# Substitutions in a minibinder against a fission yeast PH domain

The target is the PH domain of probable Rho-type GTPase-activating protein 2 from Schizosaccharomyces pombe.

Target sequence: HAQKEGVLLKYIENSGLVSRYFYLKDNILYFAENRNSPVLGTIHLKDAQVNRYNANLPIFSIIDPPHEFLTGENYQSAFVIQEKQTETRTGTATVHVLLARDVEDQKSWLRAILRQVP

Starting binder: SKDNERAMKRVNKLFRRARKLIKKVQRGEEVSLKELKEILKEIEKATEVMLKRVIAAGKSGKDPMLFKALAINYNVAKLYAEVLKIVIKELQ

Predicted starting complex, target first:
Amino acid sequence: HAQKEGVLLKYIENSGLVSRYFYLKDNILYFAENRNSPVLGTIHLKDAQVNRYNANLPIFSIIDPPHEFLTGENYQSAFVIQEKQTETRTGTATVHVLLARDVEDQKSWLRAILRQVP
Amino acid sequence: SKDNERAMKRVNKLFRRARKLIKKVQRGEEVSLKELKEILKEIEKATEVMLKRVIAAGKSGKDPMLFKALAINYNVAKLYAEVLKIVIKELQ
């Protein structure tokens, strides 16, 4: 059984913020297009760095994705997961920018995820 | 919802093109005023399309997170249009 599941917005280069269904099982966060869809990818939480998105960027910020998507009040429910790089997962950066429904949803996700990071 | 994701992908492609031109201007490189006006026009058209999709998703109520994604993309499109207008004004 998943320790937590639900919809988050995920930043995808050249697609912007896209809706994905996430479920957390042990130290892996899986995501799919929809609840009953095949898994599209995984986020490995072991030794990952997990942070709130903390940008004090004013509304007049220079165009620099994903920052332009995380302005106004929505930046407060965003968070970032940086996977630990290993020899088997080298190459493309593994930084994931996620946006929860609201601050309470973000806190709920962070609590669940951080229990898996020690 | 595949149509909505395709629409968001299309508008983000326009953002990428606009961003490349804006960065060239920031670096002091020469950029065609005609190209800037063309991408502005395309983004303004895409903004209208995105607004229609935001309204439809809001009326449906079926997928609140999709509505949120569409609304954010619409607002980003408006931001790109405003930045392009500023850049064009400074080059005239």

All structures and substitution effects here are inferred from computed predictions, not measured.

## Round 1

Binder helix 3 receives p.Met65Leu and p.Leu79Ile. Met65 rests on target Val7, Leu8, Leu9 and Arg101, and Leu79 on target Ile63. Together, the substitutions are a predicted setback for binding. No reliable bound arrangement emerges. Both preserve hydrophobicity, so shape may be the difficulty.

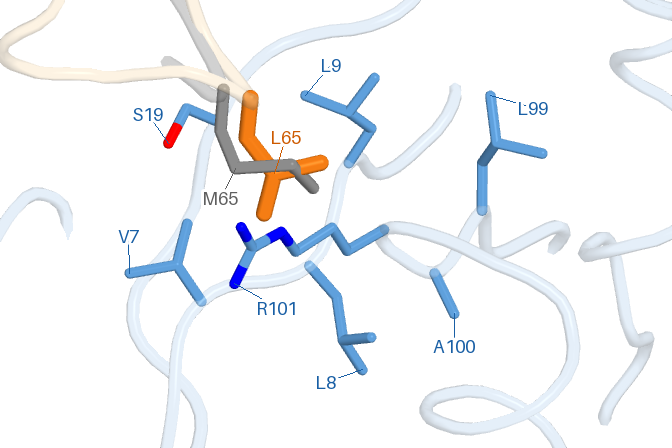
Binder p.Met65Leu near target Val7, Leu9 and Arg101, with the old side chain gray, the new orange and target residues blue. Throughout, dashed lines are the polar contacts of just the one model drawn; the text counts only contacts that most of the models share.

## Round 2

In helix 1, p.Glu5Ser replaces a glutamate that pairs with target Arg20 but lies near the like-charged target Glu33. The substitution is neutral for predicted affinity and is not kept. Serine makes no lasting contact; losing an attraction and a repulsion together may even out.

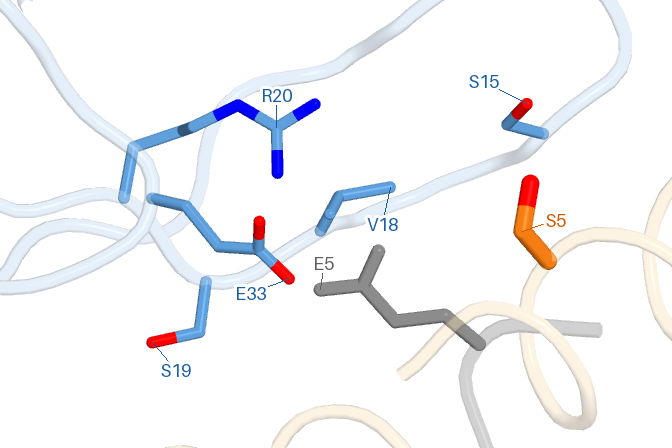
Binder p.Glu5Ser near target Arg20 and Glu33.

## Round 3

The helix 3 substitution p.Ala69Leu enlarges a residue touching target Leu9. With it in place, the target is predicted to be engaged better than by the incumbent, which this design replaces. Leucine reaches target Leu17 as well as Leu9, probably filling hydrophobic space that alanine leaves open. Binder Lys68 also gains a hydrogen bond to target Asn74.

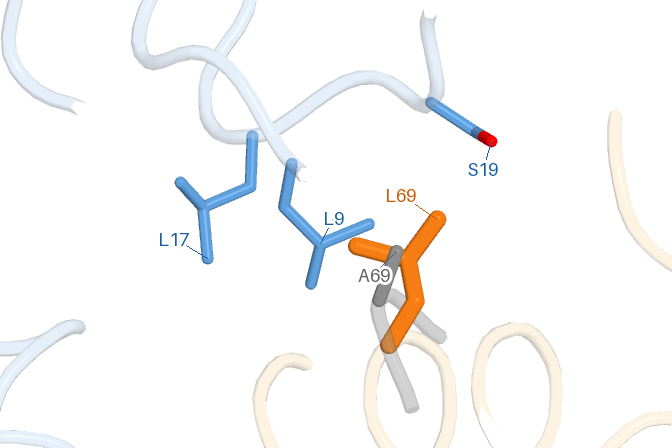
Binder p.Ala69Leu near target Leu9 and Leu17.

## Round 4

Here p.Glu30Asp alters a loop residue with no stable target contact, while p.Met65Ile replaces the methionine against target Val7, Leu9 and Arg101. Introduced into this binder, the pair is a computed setback for binding. Ile65 retains only Val7, and binder Lys68 loses target Asn74 and Leu99. Isoleucine's shorter reach is a plausible cause, though it is not tested alone.

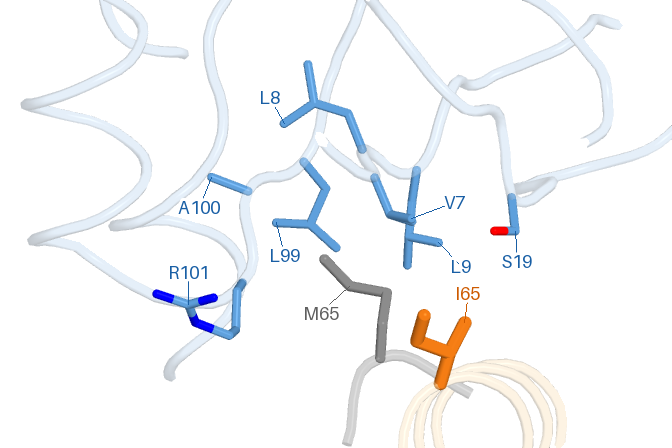
Binder p.Met65Ile near target Val7, Leu9 and Arg101.

## Round 5

Helix 3 takes p.Ile72Tyr and p.Val76Arg. Ile72 lies against target Leu17, Phe69 and Asn74, and Val76 against target Glu68 and Phe69. The substitutions sharply reduce predicted affinity. The complex cannot be modelled with confidence; either larger, more polar side chain might crowd the surface around Phe69.

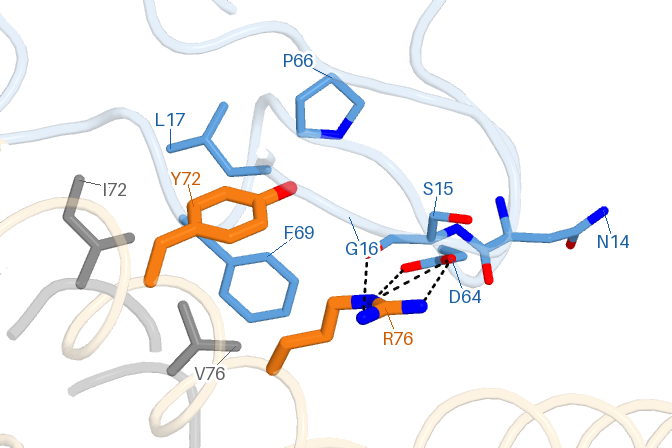
Binder p.Ile72Tyr and p.Val76Arg near target Leu17 and Phe69.

## Round 6

This round combines p.Glu5Gln and p.Lys68His. Binder Glu5 is near target Glu33, while Lys68 lies along target Leu99 and Arg101 and hydrogen-bonds to Asn74 and the Arg101 backbone. With both in place, modelled engagement is far worse than the incumbent's, and the binder's placement becomes uncertain. Since position 5 tolerates serine, suspicion falls on histidine, which lacks lysine's reach.

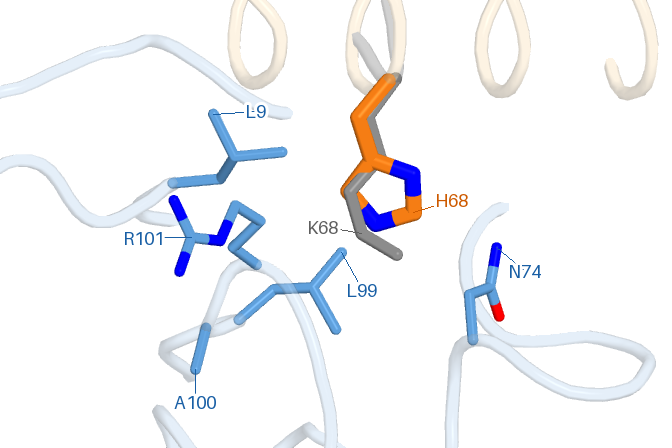
Binder p.Lys68His near target Asn74, Leu99 and Arg101.

## Round 7

In helix 1, p.Asn12His changes a residue touching target Ser15; alongside it, p.Met65Ile again replaces the contact with target Val7, Leu9 and Arg101. The combination is a large predicted setback for binding. No dependable complex results. The loss exceeds that of round 4, so His12 may add a cost of its own.

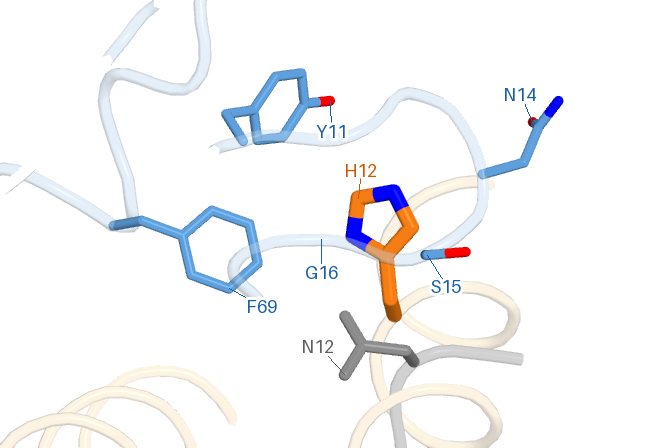
Binder p.Asn12His near target Asn14, Ser15 and Gly16.

## Round 8

The substitutions are p.Arg16Ile, in helix 1, and p.Tyr80Gln, in helix 3. Arg16 hydrogen-bonds to the backbone of target Asn14, and Tyr80 to target Glu68. Together they reduce computed affinity. Ile16 touches Asn14 without a hydrogen bond, Gln80 still bonds to Glu68, and binder Phe15 leaves target Phe69. Either substitution could be responsible.

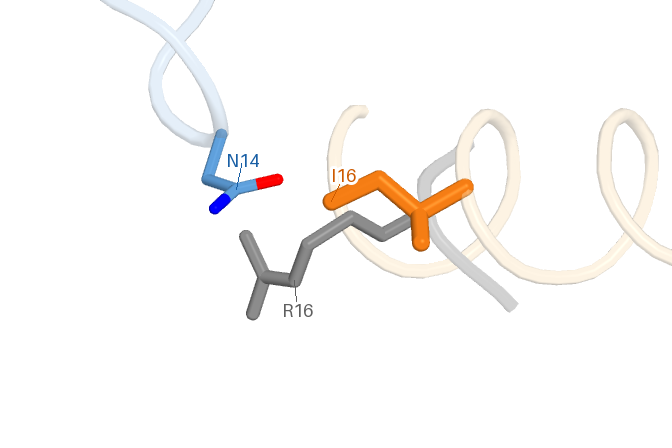
Binder p.Arg16Ile near target Asn14.

## Round 9

On its own, p.Asn12Tyr replaces the binder asparagine beside target Ser15. With it in place, the target is predicted to be engaged less well than by the incumbent. Yet tyrosine spreads across target Ser15, Gly16, Leu17 and Phe69 and hydrogen-bonds to the Leu17 backbone. These added contacts do not explain the decline.

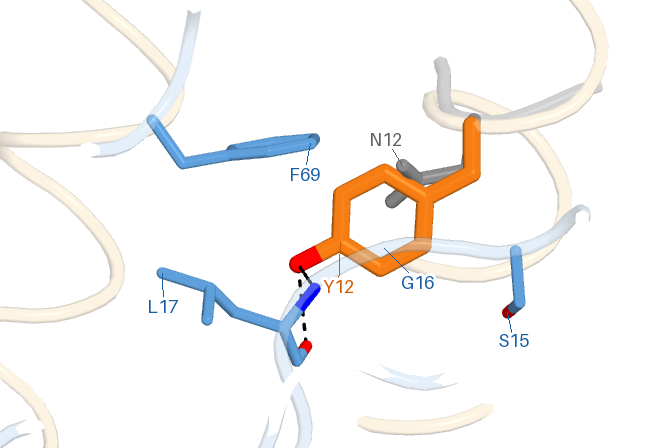
Binder p.Asn12Tyr near target Ser15, Gly16, Leu17 and Phe69.

## Round 10

Helix 3 receives p.Met65Phe, at the contact with target Val7, Leu9 and Arg101, and p.Ala77Leu, at a position with no steady target contact. The pair is a modelled setback for binding. Phe65 keeps methionine's partners and adds target Ala100, but binder Leu69 loses target Leu9. The rigid ring may disturb neighboring packing, although Leu77 could contribute indirectly.

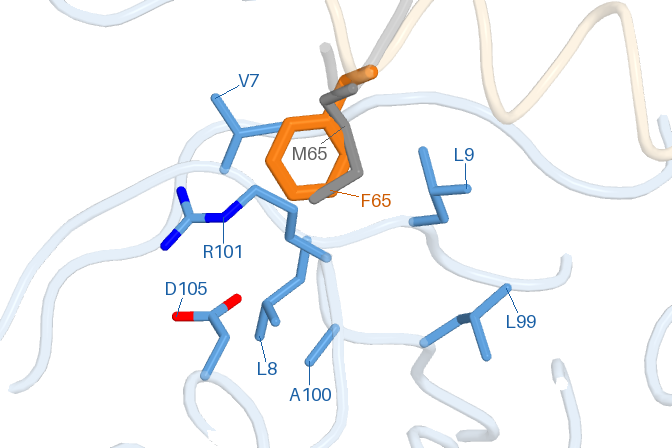
Binder p.Met65Phe near target Val7, Leu9, Ala100 and Arg101.

## Round 11

With p.Asn12Asp and p.Met65Gln, the binder changes beside target Ser15 and against target Val7, Leu9 and Arg101. The substitutions greatly reduce predicted affinity, leaving no trustworthy bound structure. Glutamine has roughly methionine's length, but its amide probably suits this greasy patch poorly. The new charge at position 12 may also matter.

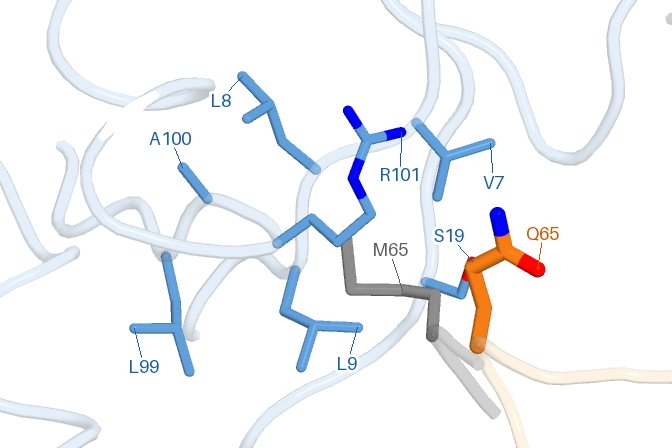
Binder p.Met65Gln near target Val7, Leu9 and Arg101.

## Round 12

Now p.Asn12Tyr, beside target Ser15, accompanies p.Asn73Tyr, where the helix 3 asparagine only grazes target Phe69. With both in place, computed engagement is better than the incumbent's, and both are carried forward.

Tyr73 lies against target Leu17 and Phe69 and hydrogen-bonds to the Leu17 backbone. Tyr12 now covers target Asn14, Ser15, Gly16 and Phe69. Because Tyr12 alone loses in round 9, the gain appears to need Tyr73, whose ring and hydroxyl suit a hydrophobic surface with an accessible backbone. Whether Tyr73 needs Tyr12 is untested.

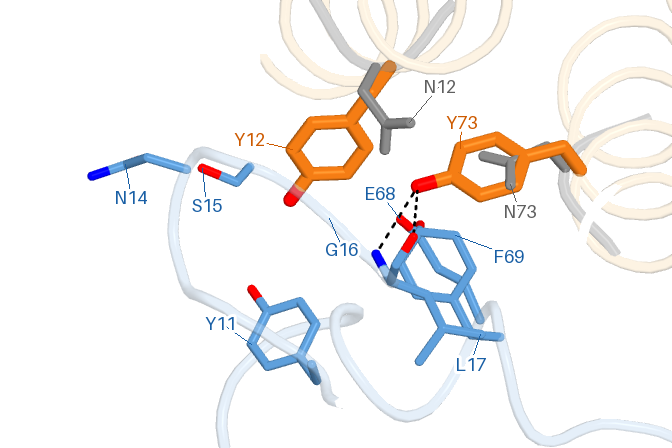
Binder p.Asn12Tyr and p.Asn73Tyr near target Ser15, Gly16, Leu17 and Phe69.

## Round 13

Binder Leu69, now against target Leu9, Leu17 and Val18, undergoes p.Leu69Lys. Introduced into this binder, the substitution is a major predicted setback. Lysine still touches Leu9 and Leu17 but loses Val18. The likely penalty is placing a charge among hydrocarbon side chains.

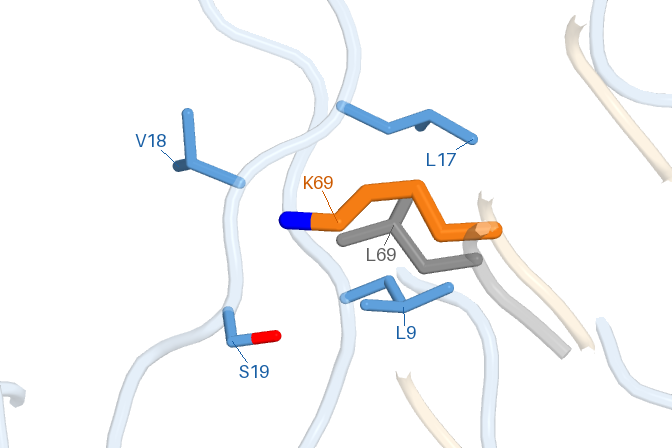
Binder p.Leu69Lys near target Leu9, Leu17 and Val18.

## Round 14

This round pairs p.Met65Tyr, against target Val7, Leu9 and Arg101, with p.Leu69Met, against target Leu9, Leu17 and Val18. The substitutions strongly reduce modelled affinity. Tyr65 hydrogen-bonds to target Asp105 and the Val7 backbone but gives up Leu9, while Met69 gives up Leu17. The polar gains apparently cannot repay the lost hydrophobic packing.

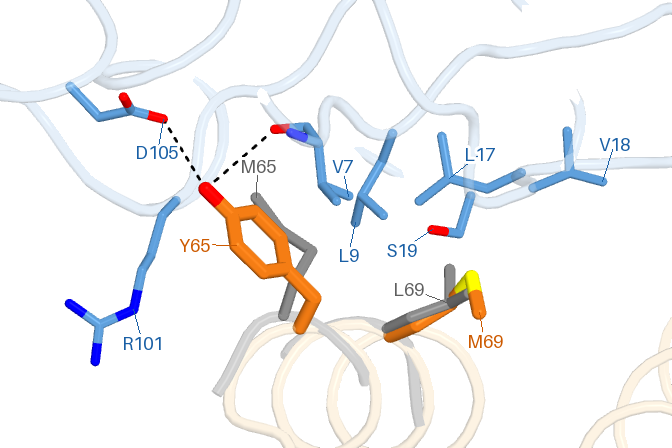
Binder p.Met65Tyr and p.Leu69Met near target Val7, Leu9, Leu17 and Asp105.

## Round 15

The single substitution p.Ile72Arg replaces the isoleucine against target Leu17, Phe69 and Asn74. With it in place, the target is predicted to be engaged far worse than by the incumbent. No convincing complex is found. Consistent with round 5, this site seems to favor a compact, nonpolar side chain.

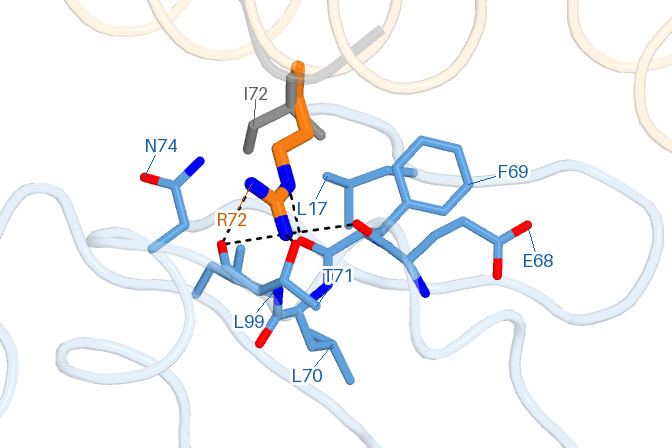
Binder p.Ile72Arg near target Leu17, Phe69 and Asn74.

## Round 16

In helix 1, p.Arg16Thr removes an arginine that touches and hydrogen-bonds to target Asn14. This is a neutral change for predicted binding, and the incumbent stays. Threonine has no persistent target contact, so the bond seems dispensable. That hints at Gln80 as the liability in round 8, though both the background and the replacement differ.

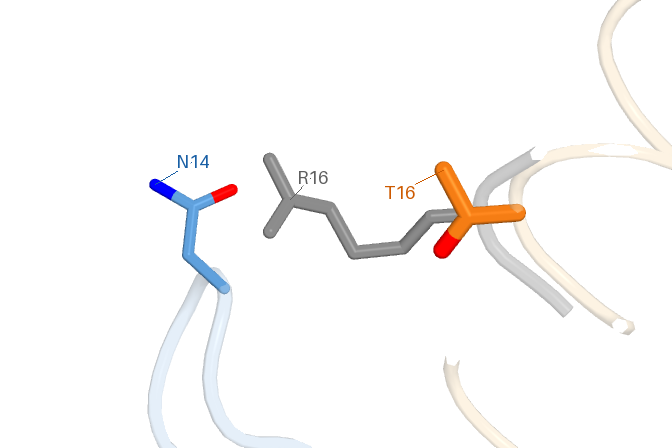
Binder p.Arg16Thr near target Asn14.

## Round 17

Here p.Gln26Ala changes a helix 1 residue with no lasting target contact, and p.Val76Ala shortens one against target Glu68 and Phe69. The substitutions enhance predicted affinity, and both enter the incumbent. Ala76 keeps both partners. Binder Tyr12 gains a hydrogen bond to target Tyr11 and Phe15 regains target Phe69, while Tyr80 loses its bond to target Glu68. A smaller residue may let the helices settle more comfortably, but neither substitution is isolated.

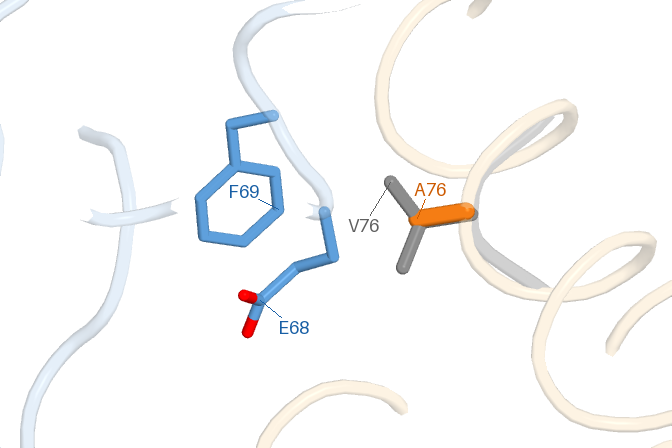
Binder p.Val76Ala near target Glu68 and Phe69.

## Round 18

The substitutions p.Thr47Ile, in helix 2, and p.Asn75Gly, in helix 3, affect residues without stable target contacts. With them in place, modelled engagement is about equal to the incumbent's, so they are not kept. Neither new residue engages the target, which probably explains the indifference.

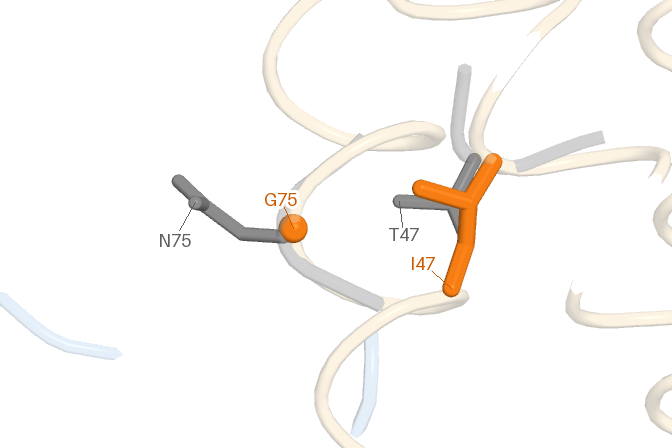
Binder p.Thr47Ile and p.Asn75Gly, with no target residue close enough to draw.

## What the predictions favor

The best design comes from round 17 and carries p.Asn12Tyr, p.Gln26Ala, p.Ala69Leu, p.Asn73Tyr and p.Val76Ala. Its interface is confidently modelled, and its predicted binding is far better than the starting design's.

Final binder: SKDNERAMKRVYKLFRRARKLIKKVARGEEVSLKELKEILKEIEKATEVMLKRVIAAGKSGKDPMLFKLLAIYYNAAKLYAEVLKIVIKELQ

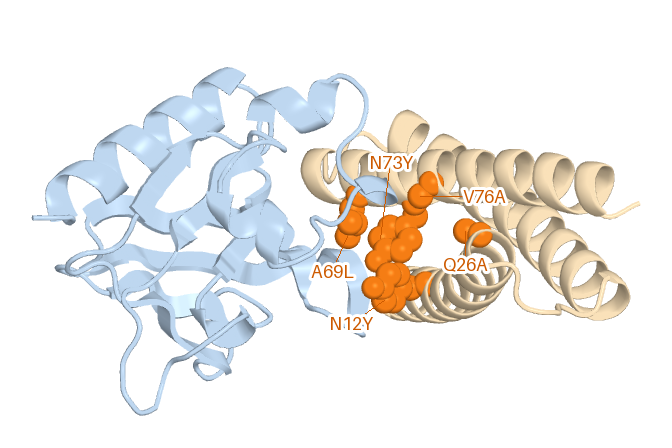
The final complex, with the target pale blue, the binder pale orange and side chains differing from the start as orange spheres.

The predictions favor a largely hydrophobic face on binder helix 3, laid across target Val7, Leu9, Leu17 and Phe69. The clearest preferences are leucine at binder position 69 and a compact nonpolar residue such as isoleucine at 72. Flexible methionine at 65 and long lysine at 68 are best retained, although their replacements are only tested in pairs. Tyrosine at 73 offers both packing and a backbone hydrogen bond, and small alanine fits at 76.

Helix 1 supports this face with Tyr12, favored only alongside Tyr73, and Phe15, both on target Phe69. Binder Arg19 and Tyr80 meet target Glu68, while positions 5 and 16 tolerate small polar residues. The predictions argue against charge at 69 or 72, against branched, aromatic or polar replacements at 65, and against assuming that extra contacts mean tighter binding.